The target was an HTH arsR-type domain-containing protein from Methanobacterium.

Target sequence: MLTEFFRNYPRIRVIDLLLSHPYTEYSKKDIAECADIARGTLYEFFDELNKYKLIKPTRKIGNTQLYSIDMDSLAVKALNAFQNILAATGIGEEVEVHGEVEDIDGLFNDIDKIFEDEMGSR

Starting nanobody, numbered sequentially along the chain: QVQLQESGGGLVQAGGSLRLSCVASGRIDDSHDDVWFRQAPGKERKFVAAIEGDDIDYAESVKGRFTISRDNAKNTVHLQMNSLKPEDTAVYYCHSGRGYLNRFYWGKGTQVTVSS

This is the structural model for those sequences.
Amino acid sequence: MLTEFFRNYPRIRVIDLLLSHPYTEYSKKDIAECADIARGTLYEFFDELNKYKLIKPTRKIGNTQLYSIDMDSLAVKALNAFQNILAATGIGEEVEVHGEVEDIDGLFNDIDKIFEDEMGSR
Amino acid sequence: QVQLQESGGGLVQAGGSLRLSCVASGRIDDSHDDVWFRQAPGKERKFVAAIEGDDIDYAESVKGRFTISRDNAKNTVHLQMNSLKPEDTAVYYCHSGRGYLNRFYWGKGTQVTVSS
């Protein structure tokens, strides 16, 4: 788990929550409650979660915007791969090379696609 | 885009009241949250109060003294500050988050000074 390596800092607790529940949609209130952090603390760094594309808006219920982890972002894919490597290494287990290699190759392909899209928009 | 303008700051004696307003202009989406932050000299910007949808939250230090409210017809968010204390002295900023394109907007801030 990311909190074991990076300590129980509020932003790490939130990232760990989101990675562990990739299909759950949250209000900001829900994120703070489920990650067991003060709500004011979340408001102070929530913009960074959006800035680095760790989280995305999904749908609205009433006047409340919901969010989920952005599974399509390169930052999330890299974090997920890193967490899996830490988990395997921490229990003395060899990292699944083919699985981890395929994930890494997927990240590079996504990076190349983003770069081509920006260059091709000319 | 969206521009935020705070008003209502000033100098007030302890125990007094001020009402801050934050007027948003430009394109305002239906789903957004509005937050008040404050920053005392030499300190980090800190959370004060928020509206997320219909849900309202306050920093513990201002609970019972401050009230956040929203007037959607005027694209305005208010912070009613009662029973002001010298430790409430700060620059107050409004912040509006929008889900679309991960855009977040800050006002330029309004000074609140509470004298003893």
């Amino acid at each position: 788990m990311l909190t074991e390596f990076f300590r129980n800092y509020p932003r790490i607790r939130v990232i760990d929550l989101l990675l562990s529940h990739p299909y759950t949609e949250y209000s900001k209130k829900d994120i703070a409650e489920c990650a067991d952090i003060a709500r004011g603390t979340l408001y102070e760094f929530f913009d960074e979660l959006n800035k680095y594309k760790l989280i995305k808006p999904t749908r609205k219920i009433g006047n409340t915007q919901l969010y989920s982890i952005d599974m399509d972002s390169l930052a999330v894919k890299a974090l997920n791969a890193f967490q899996n490597i830490l988990a395997a290494t921490g229990i003395g287990e060899e990292v699944e090379v083919h699985g981890e290699v395929e994930d890494i190759d997927g990240l590079f392909n996504d990076i190349d696609k983003i770069f081509e899209d920006e260059m091709g928009s000319r | 885009q969206v521009q935020l303008q705070e008003s209502g700051g000033g100098l007030v004696q302890a125990g007094g009241s001020l009402r801050l307003s934050c007027v948003a202009s430009g394109r305002i989406d239906d789903s957004h949250d509005d937050v008040w932050f404050r920053q005392a000299p030499g300190k980090e910007r800190k959370f004060v109060a928020a509206i997320e949808g219909d849900d309202i939250d306050y920093a513990e230090s201002v609970k019972g003294r401050f009230t956040i409210s929203r007037d959607n017809a005027k694209n305005t968010v208010h912070l009613q500050m009662n029973s002001l204390k010298p430790e409430d002295t700060a620059v107050y900023y409004c912040h509006s988050g929008r889900g679309y394109l991960n855009r977040f907007y800050w006002g330029k801030g309004t000074q609140v000074t509470v004298s003893s």

All structures and binding outcomes here came from prediction, not measurement.

With D57V, predicted binding came out stronger than for the starting design. Asp57 in CDR2 had formed a salt bridge with target Arg39. Valine gave up the charge but still lay against the arginine, and binder Glu52 gained a hydrogen bond to target Tyr43, so packing apparently sufficed at position 57. This mutant became the reference, the best design so far and the basis for further edits.

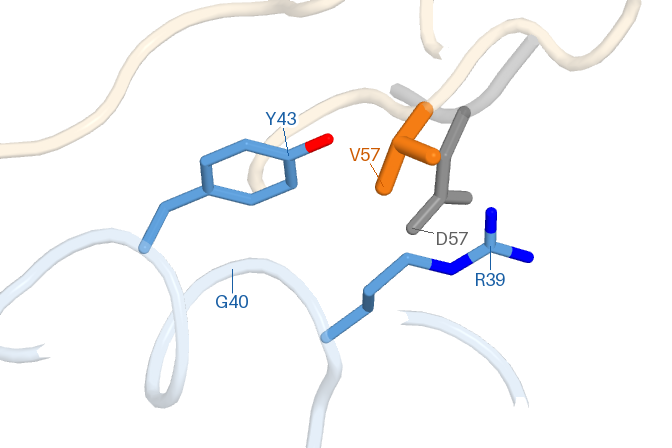
D57V beside target Arg39, Gly40 and Tyr43, with the old side chain gray, the new one orange and target residues blue. Each close-up shows one of several predicted models, with close polar atoms joined by dashes; the description keeps to bonds found in a majority of the models.

When G99H was assessed, the mutant was predicted to perform like the reference. Gly99 in CDR3 had only grazed target Gln65, whereas histidine nestled against target Phe46, Asn50 and Tyr67 and hydrogen-bonded to Asp47 and Asn50. The contacts did not explain why this brought no gain, and the reference stood.

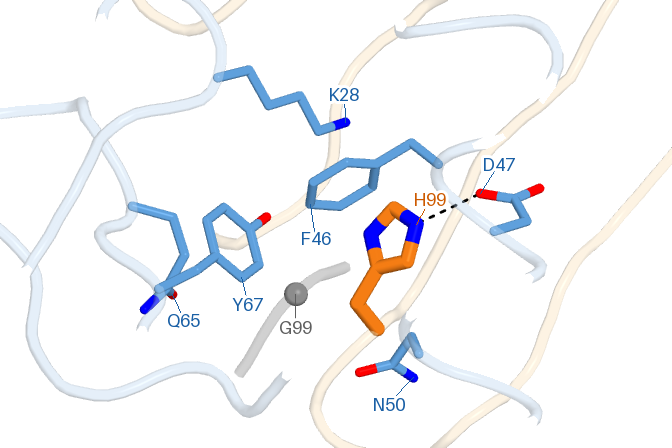
G99H among target Phe46, Asp47, Asn50, Gln65 and Tyr67.

G99D, compared with the reference, produced equivalent predicted binding. The aspartate found no lasting partner, and since glycine had merely brushed target Gln65, there was probably little to lose. The edit was not kept.

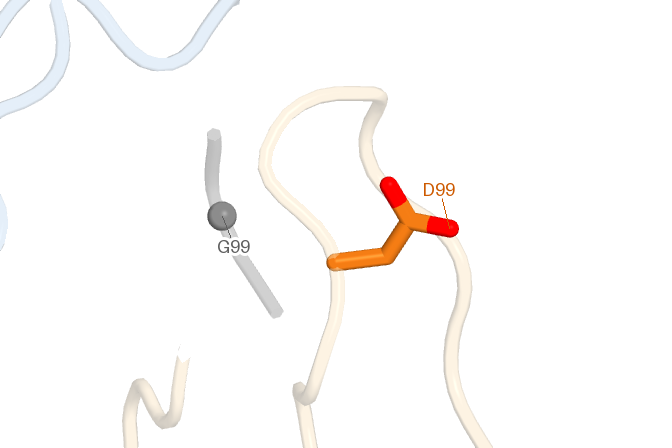
G99D, with the old binder laid onto the new pose and no target residue near enough to draw.

In modelled binding, the G53Q mutant was impaired. Glutamine in CDR2 leaned on target Asn63, which glycine had hardly reached, but neighboring binder Glu52 lost its packing and backbone hydrogen bond with target Lys28. That loss may have outweighed new contacts from binder Asp33 and Glu52 to target Tyr43.

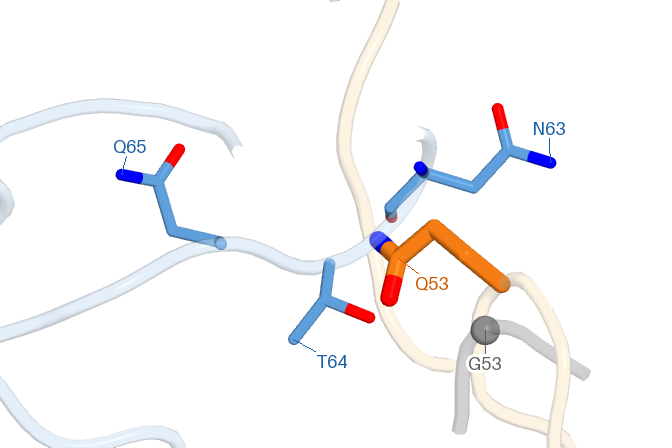
G53Q beside target Asn63, Thr64 and Gln65.

With E52G, computed binding came out weaker than for the reference. Glu52 had tied CDR2 to the target through the backbone of Lys28 and Lys29, a salt bridge with Arg39 and a hydrogen bond to Tyr43. Glycine kept none of this, and new contacts between binder Asp33 and target Tyr43 evidently did not compensate.

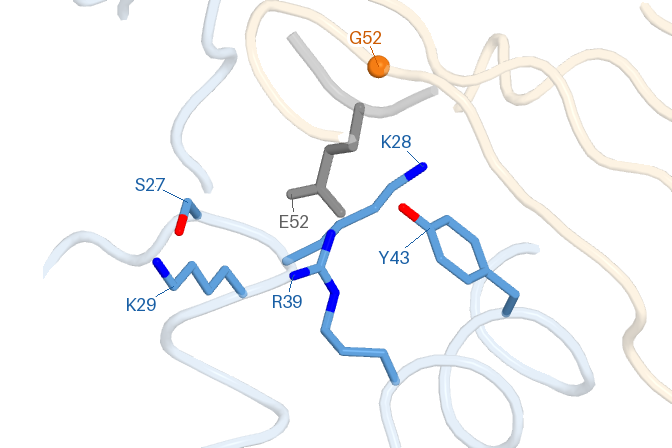
E52G with target Ser27, Lys28, Lys29, Arg39 and Tyr43.

The D54K mutant was predicted to underperform the reference by a wide margin. Asp54 in CDR2 had hydrogen-bonded to target Asn63; with lysine, the binder could not be placed reliably. A positive charge plausibly suited this acidic loop poorly, since the loop faced target Lys28, Lys29 and Arg39.

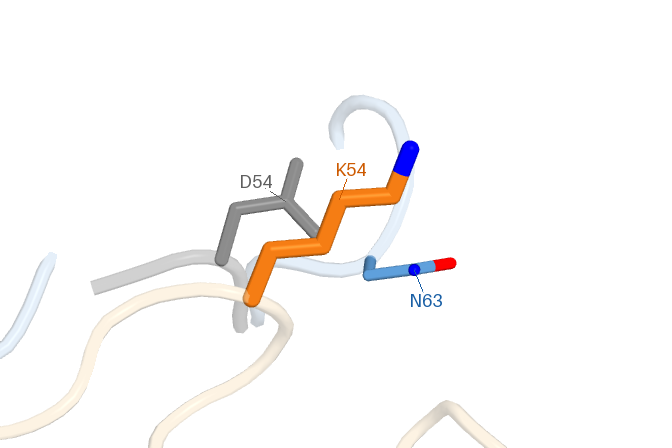
D54K next to target Asn63.

N102K produced looser predicted binding than the reference. Asn102 in CDR3 had only skimmed target Asn50, and lysine made no persistent contact. So small a change at the interface did not readily explain the loss.

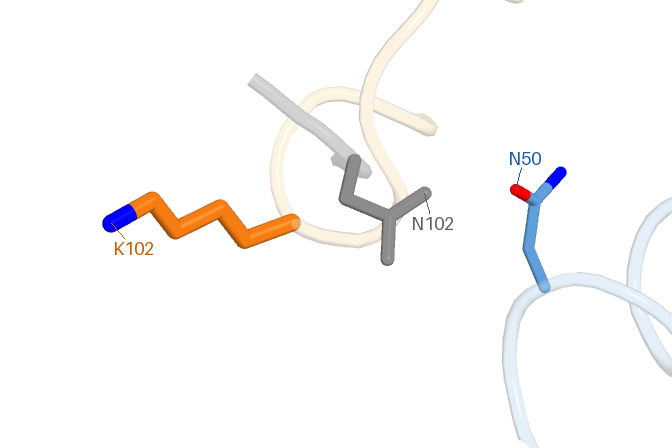
N102K next to target Asn50.

In predicted binding, the mutant combining E52D, G97S and G99H was improved. In CDR2, the shorter Asp52 gave up glutamate's backbone hydrogen bonds but formed salt bridges with target Lys28 and Arg39 while still bonding to Tyr43. In CDR3, Ser97 added a hydrogen bond to target Asp47, and His99 settled against target Phe46, Asn50 and Tyr67, bonding to Asp47, Asn50 and Tyr67. Binder Tyr100 also reached the backbone of target Thr58. No single edit could be credited, and all three were carried forward as the new reference.

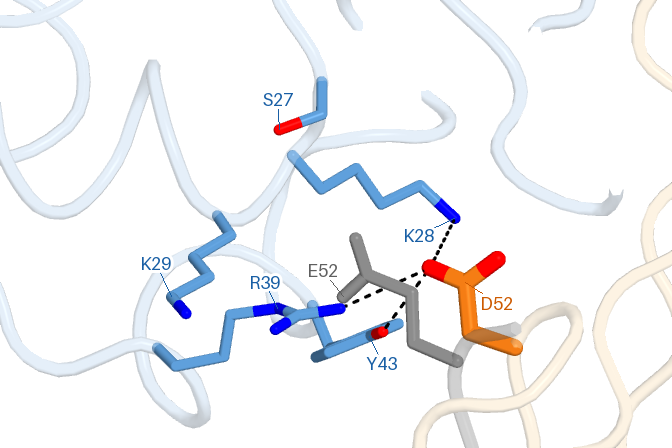
E52D with target Ser27, Lys28, Lys29, Arg39 and Tyr43.

With A50I, modelled binding came out far weaker than for the reference. Isoleucine at this CDR2 position rested on target Tyr43 just as alanine had, but the binder's framework Phe37 lost its contact with that ring. The branched side chain probably crowded a space that the tyrosine needed.

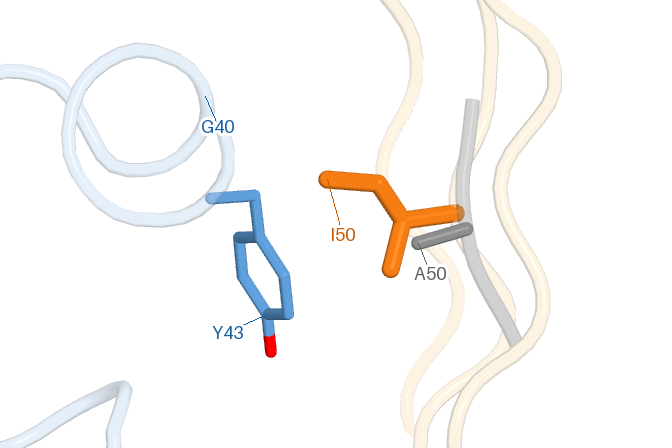
A50I beside target Gly40 and Tyr43.

When the reversion S97G was assessed, the binder was predicted to perform like the reference, which kept Ser97. The serine's hydrogen bond to target Asp47 disappeared, as did contacts elsewhere, including the salt bridge from binder Asp52 to target Arg39. Serine thus looked dispensable, suggesting that the earlier gain came from Asp52, alone or together with His99.

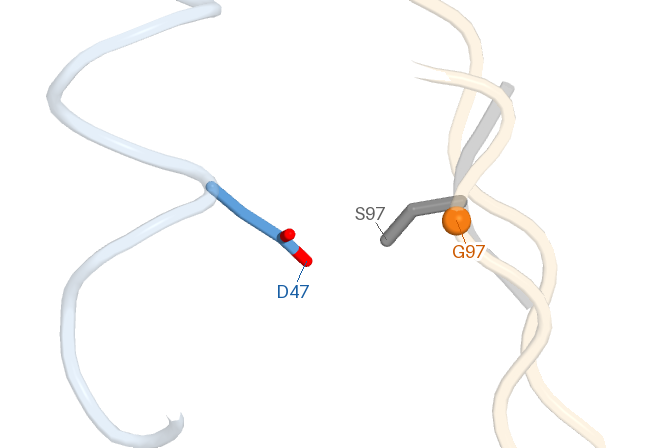
S97G next to target Asp47.

A50W, D55E and V57Q together produced far looser predicted binding than the reference. In CDR2, Ala50 had touched target Tyr43, Asp55 had paired with target Arg39, and Val57 had lain against both. The mutant had no dependable bound arrangement. Crowding by tryptophan would fit the A50I result, though the other edits could have contributed.

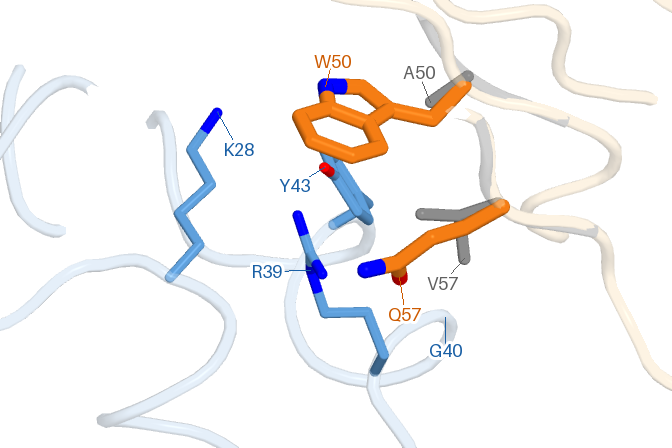
V57Q and A50W laid onto the earlier design's pose, with target Lys28, Arg39, Gly40 and Tyr43.

In computed binding, the F104Y mutant was improved. Phe104 in CDR3 had lain along the target helix at Asp47, Asn50 and Lys51. Tyrosine kept a ring against Asp47 and Lys51 and added hydrogen bonds to Asn50 and the Lys51 backbone, although binder Asn102 lost its own bond to Asn50. A ring with a hydroxyl seemed a better match for this polar surface, and the mutant became the reference.

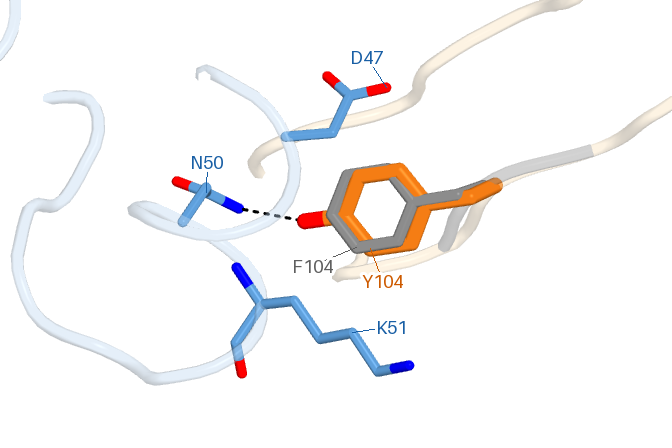
F104Y against target Asp47, Asn50 and Lys51.

With V35L, A50N and Y100H, predicted binding came out far weaker than for the reference. Val35 in CDR1 had grazed target Tyr43, Ala50 in CDR2 had sat against it, and Tyr100 in CDR3 had engaged target Pro57, Thr58 and Gln65. No trustworthy complex emerged, so the cause stayed uncertain, although position 50 had again been enlarged.

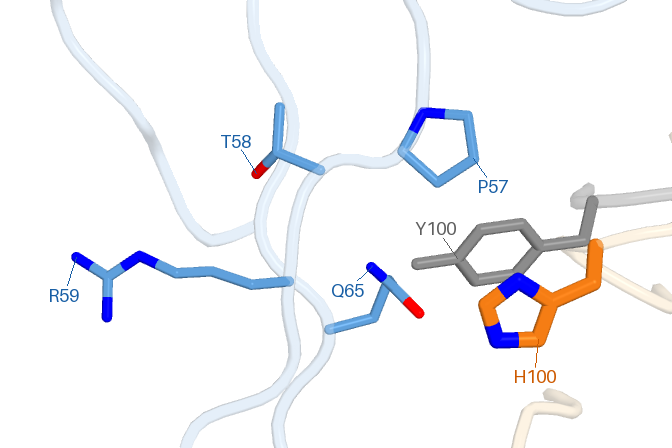
Y100H with target Pro57, Thr58, Arg59 and Gln65.

Assessed together, V35I, D52S and S97I gave a binder predicted to underperform the reference. Ile35 and Ile97 gained packing on target Tyr43 and Phe46, respectively. However, Ser52 could not keep the salt bridges to target Lys28 and Arg39, and binder positions 97 and 99 both lost hydrogen bonds to target Asp47. Trading polar contacts for hydrophobic ones appeared unfavorable overall, though the edits were not separated.

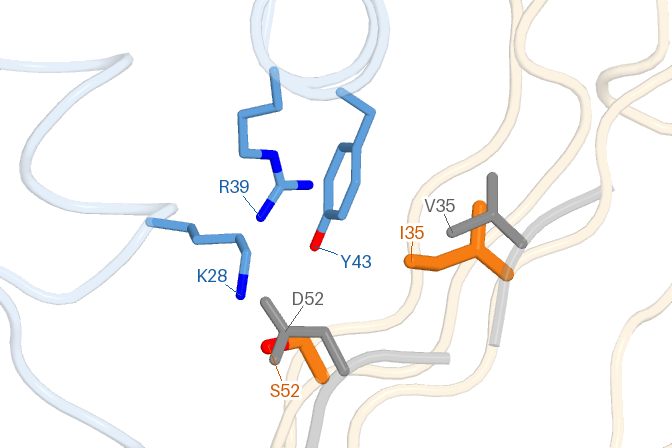
D52S and V35I with target Lys28, Arg39 and Tyr43.

S31W, V57L and Y104D, compared with the reference, produced much looser modelled binding. Trp31 in CDR1 replaced a hydrogen bond to target Lys60 with packing, and Leu57 kept valine's partners. Asp104 scarcely reached the target helix, while binder His95 and Ser97 lost their bonds to target Asp47 and binder Asp52 its salt bridge to target Lys28. Swapping a ring for an acid near Asp47 was a plausible cause, but it was not tested alone.

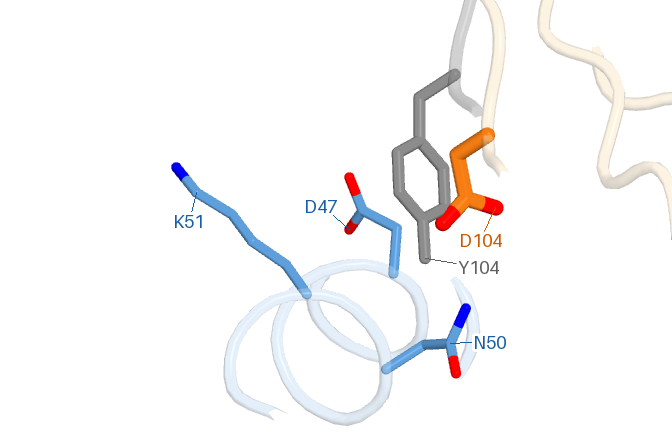
Y104D beside target Asp47, Asn50 and Lys51.

In predicted binding, the Y104I mutant was impaired. Isoleucine still touched target Asp47 but lost tyrosine's contacts with Asn50 and Lys51, and binder Ser97, His99 and Y100's neighbors in CDR3 shifted their contacts too. Hydrophobic bulk apparently could not replace the reach and hydrogen bonding of tyrosine.

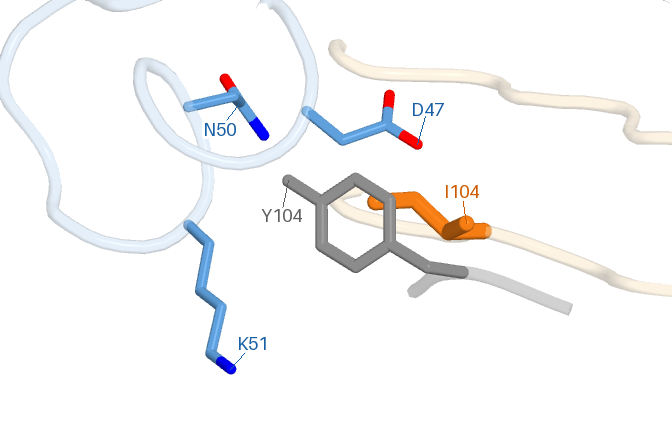
Y104I beside target Asp47, Asn50 and Lys51.

With Y100Q, computed binding came out about equal to the reference. Glutamine in CDR3 preserved the packing on target Pro57 and the hydrogen bond to Gln65, while giving up the packing on Gln65 and the bond to the Thr58 backbone. An aromatic ring seemed optional along this strand, but the reference kept Tyr100.

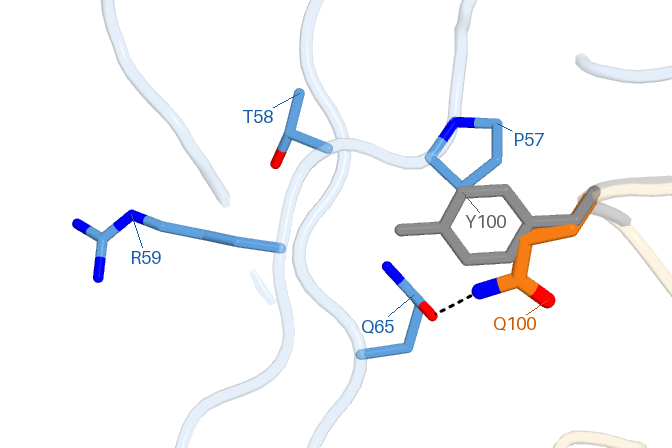
Y100Q with target Pro57, Thr58, Arg59 and Gln65.

When H99K was assessed, the binder was predicted to fall far short of the reference. Lysine abandoned histidine's site among target Phe46, Asp47, Asn50 and Tyr67, and the losses extended to CDR2, where Asp52 let go of target Lys28 and Val57 of target Tyr43. Since glycine and aspartate had been tolerated in an earlier background, the long, positive side chain may have been disruptive in itself.

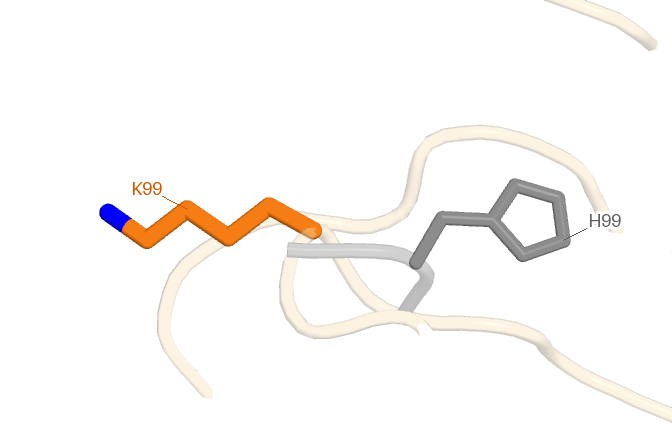
H99K, with the old binder laid onto the new pose and no target residue within drawing range.

D30N produced predicted binding equivalent to the reference and was not kept. Asp30 in CDR1 had paired with target Lys60 in the starting design, but by now it had no stable partner, and neither did asparagine. Removing the charge presumably cost little for that reason.

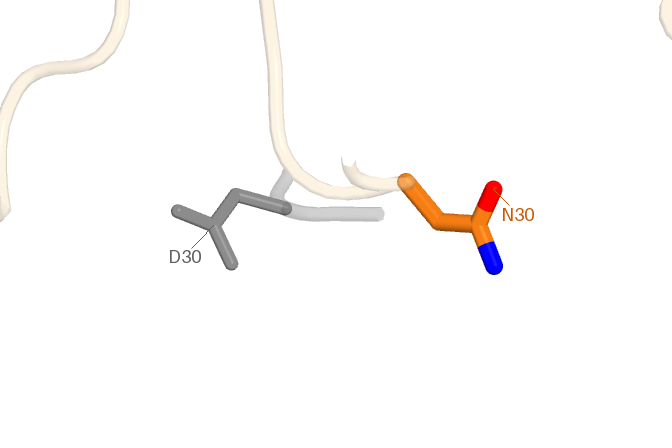
D30N, with no target residue close enough to show.

The best design overall carried E52D, D57V, G97S, G99H and F104Y. Its predicted binding was far stronger than that of the starting nanobody, and its interface was modelled with confidence.

Final sequence: QVQLQESGGGLVQAGGSLRLSCVASGRIDDSHDDVWFRQAPGKERKFVAAIDGDDIVYAESVKGRFTISRDNAKNTVHLQMNSLKPEDTAVYYCHSSRHYLNRYYWGKGTQVTVSS

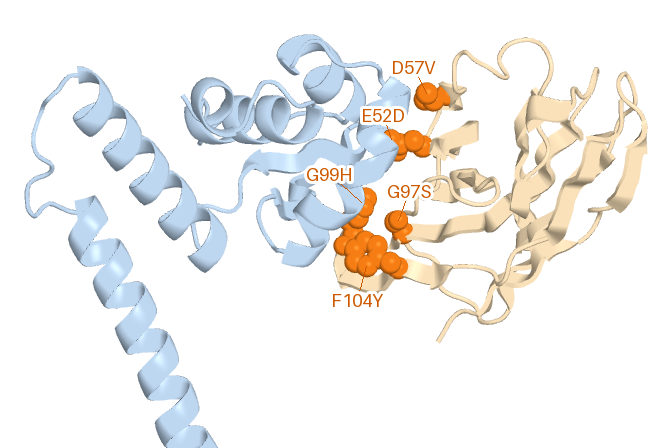
The final complex, with the target pale blue, the binder pale orange and side chains that differ from the start as orange spheres.

Taken together, the predictions favored an acidic CDR2 facing target Lys28 and Arg39, with a carboxylate at binder position 52, supported by Asp55 and by Asp33 in CDR1, and with Asp54 bonding to target Asn63. Position 57 did better with valine's packing than with another acid. Around target Tyr43, they favored a small Ala50 alongside the binder's framework Phe37 and Phe47. In CDR3, they favored side chains that could both pack and hydrogen-bond: Tyr104 against target Asp47, Asn50 and Lys51 and, in company with Asp52, His99 against target Phe46 and Tyr67. Binder positions 30, 97 and 100 each tolerated a substitution. The predictions argued against enlarging Ala50 or Gly53, removing the acid at 52 or the ring at 104, and placing lysine at 54, 99 or 102.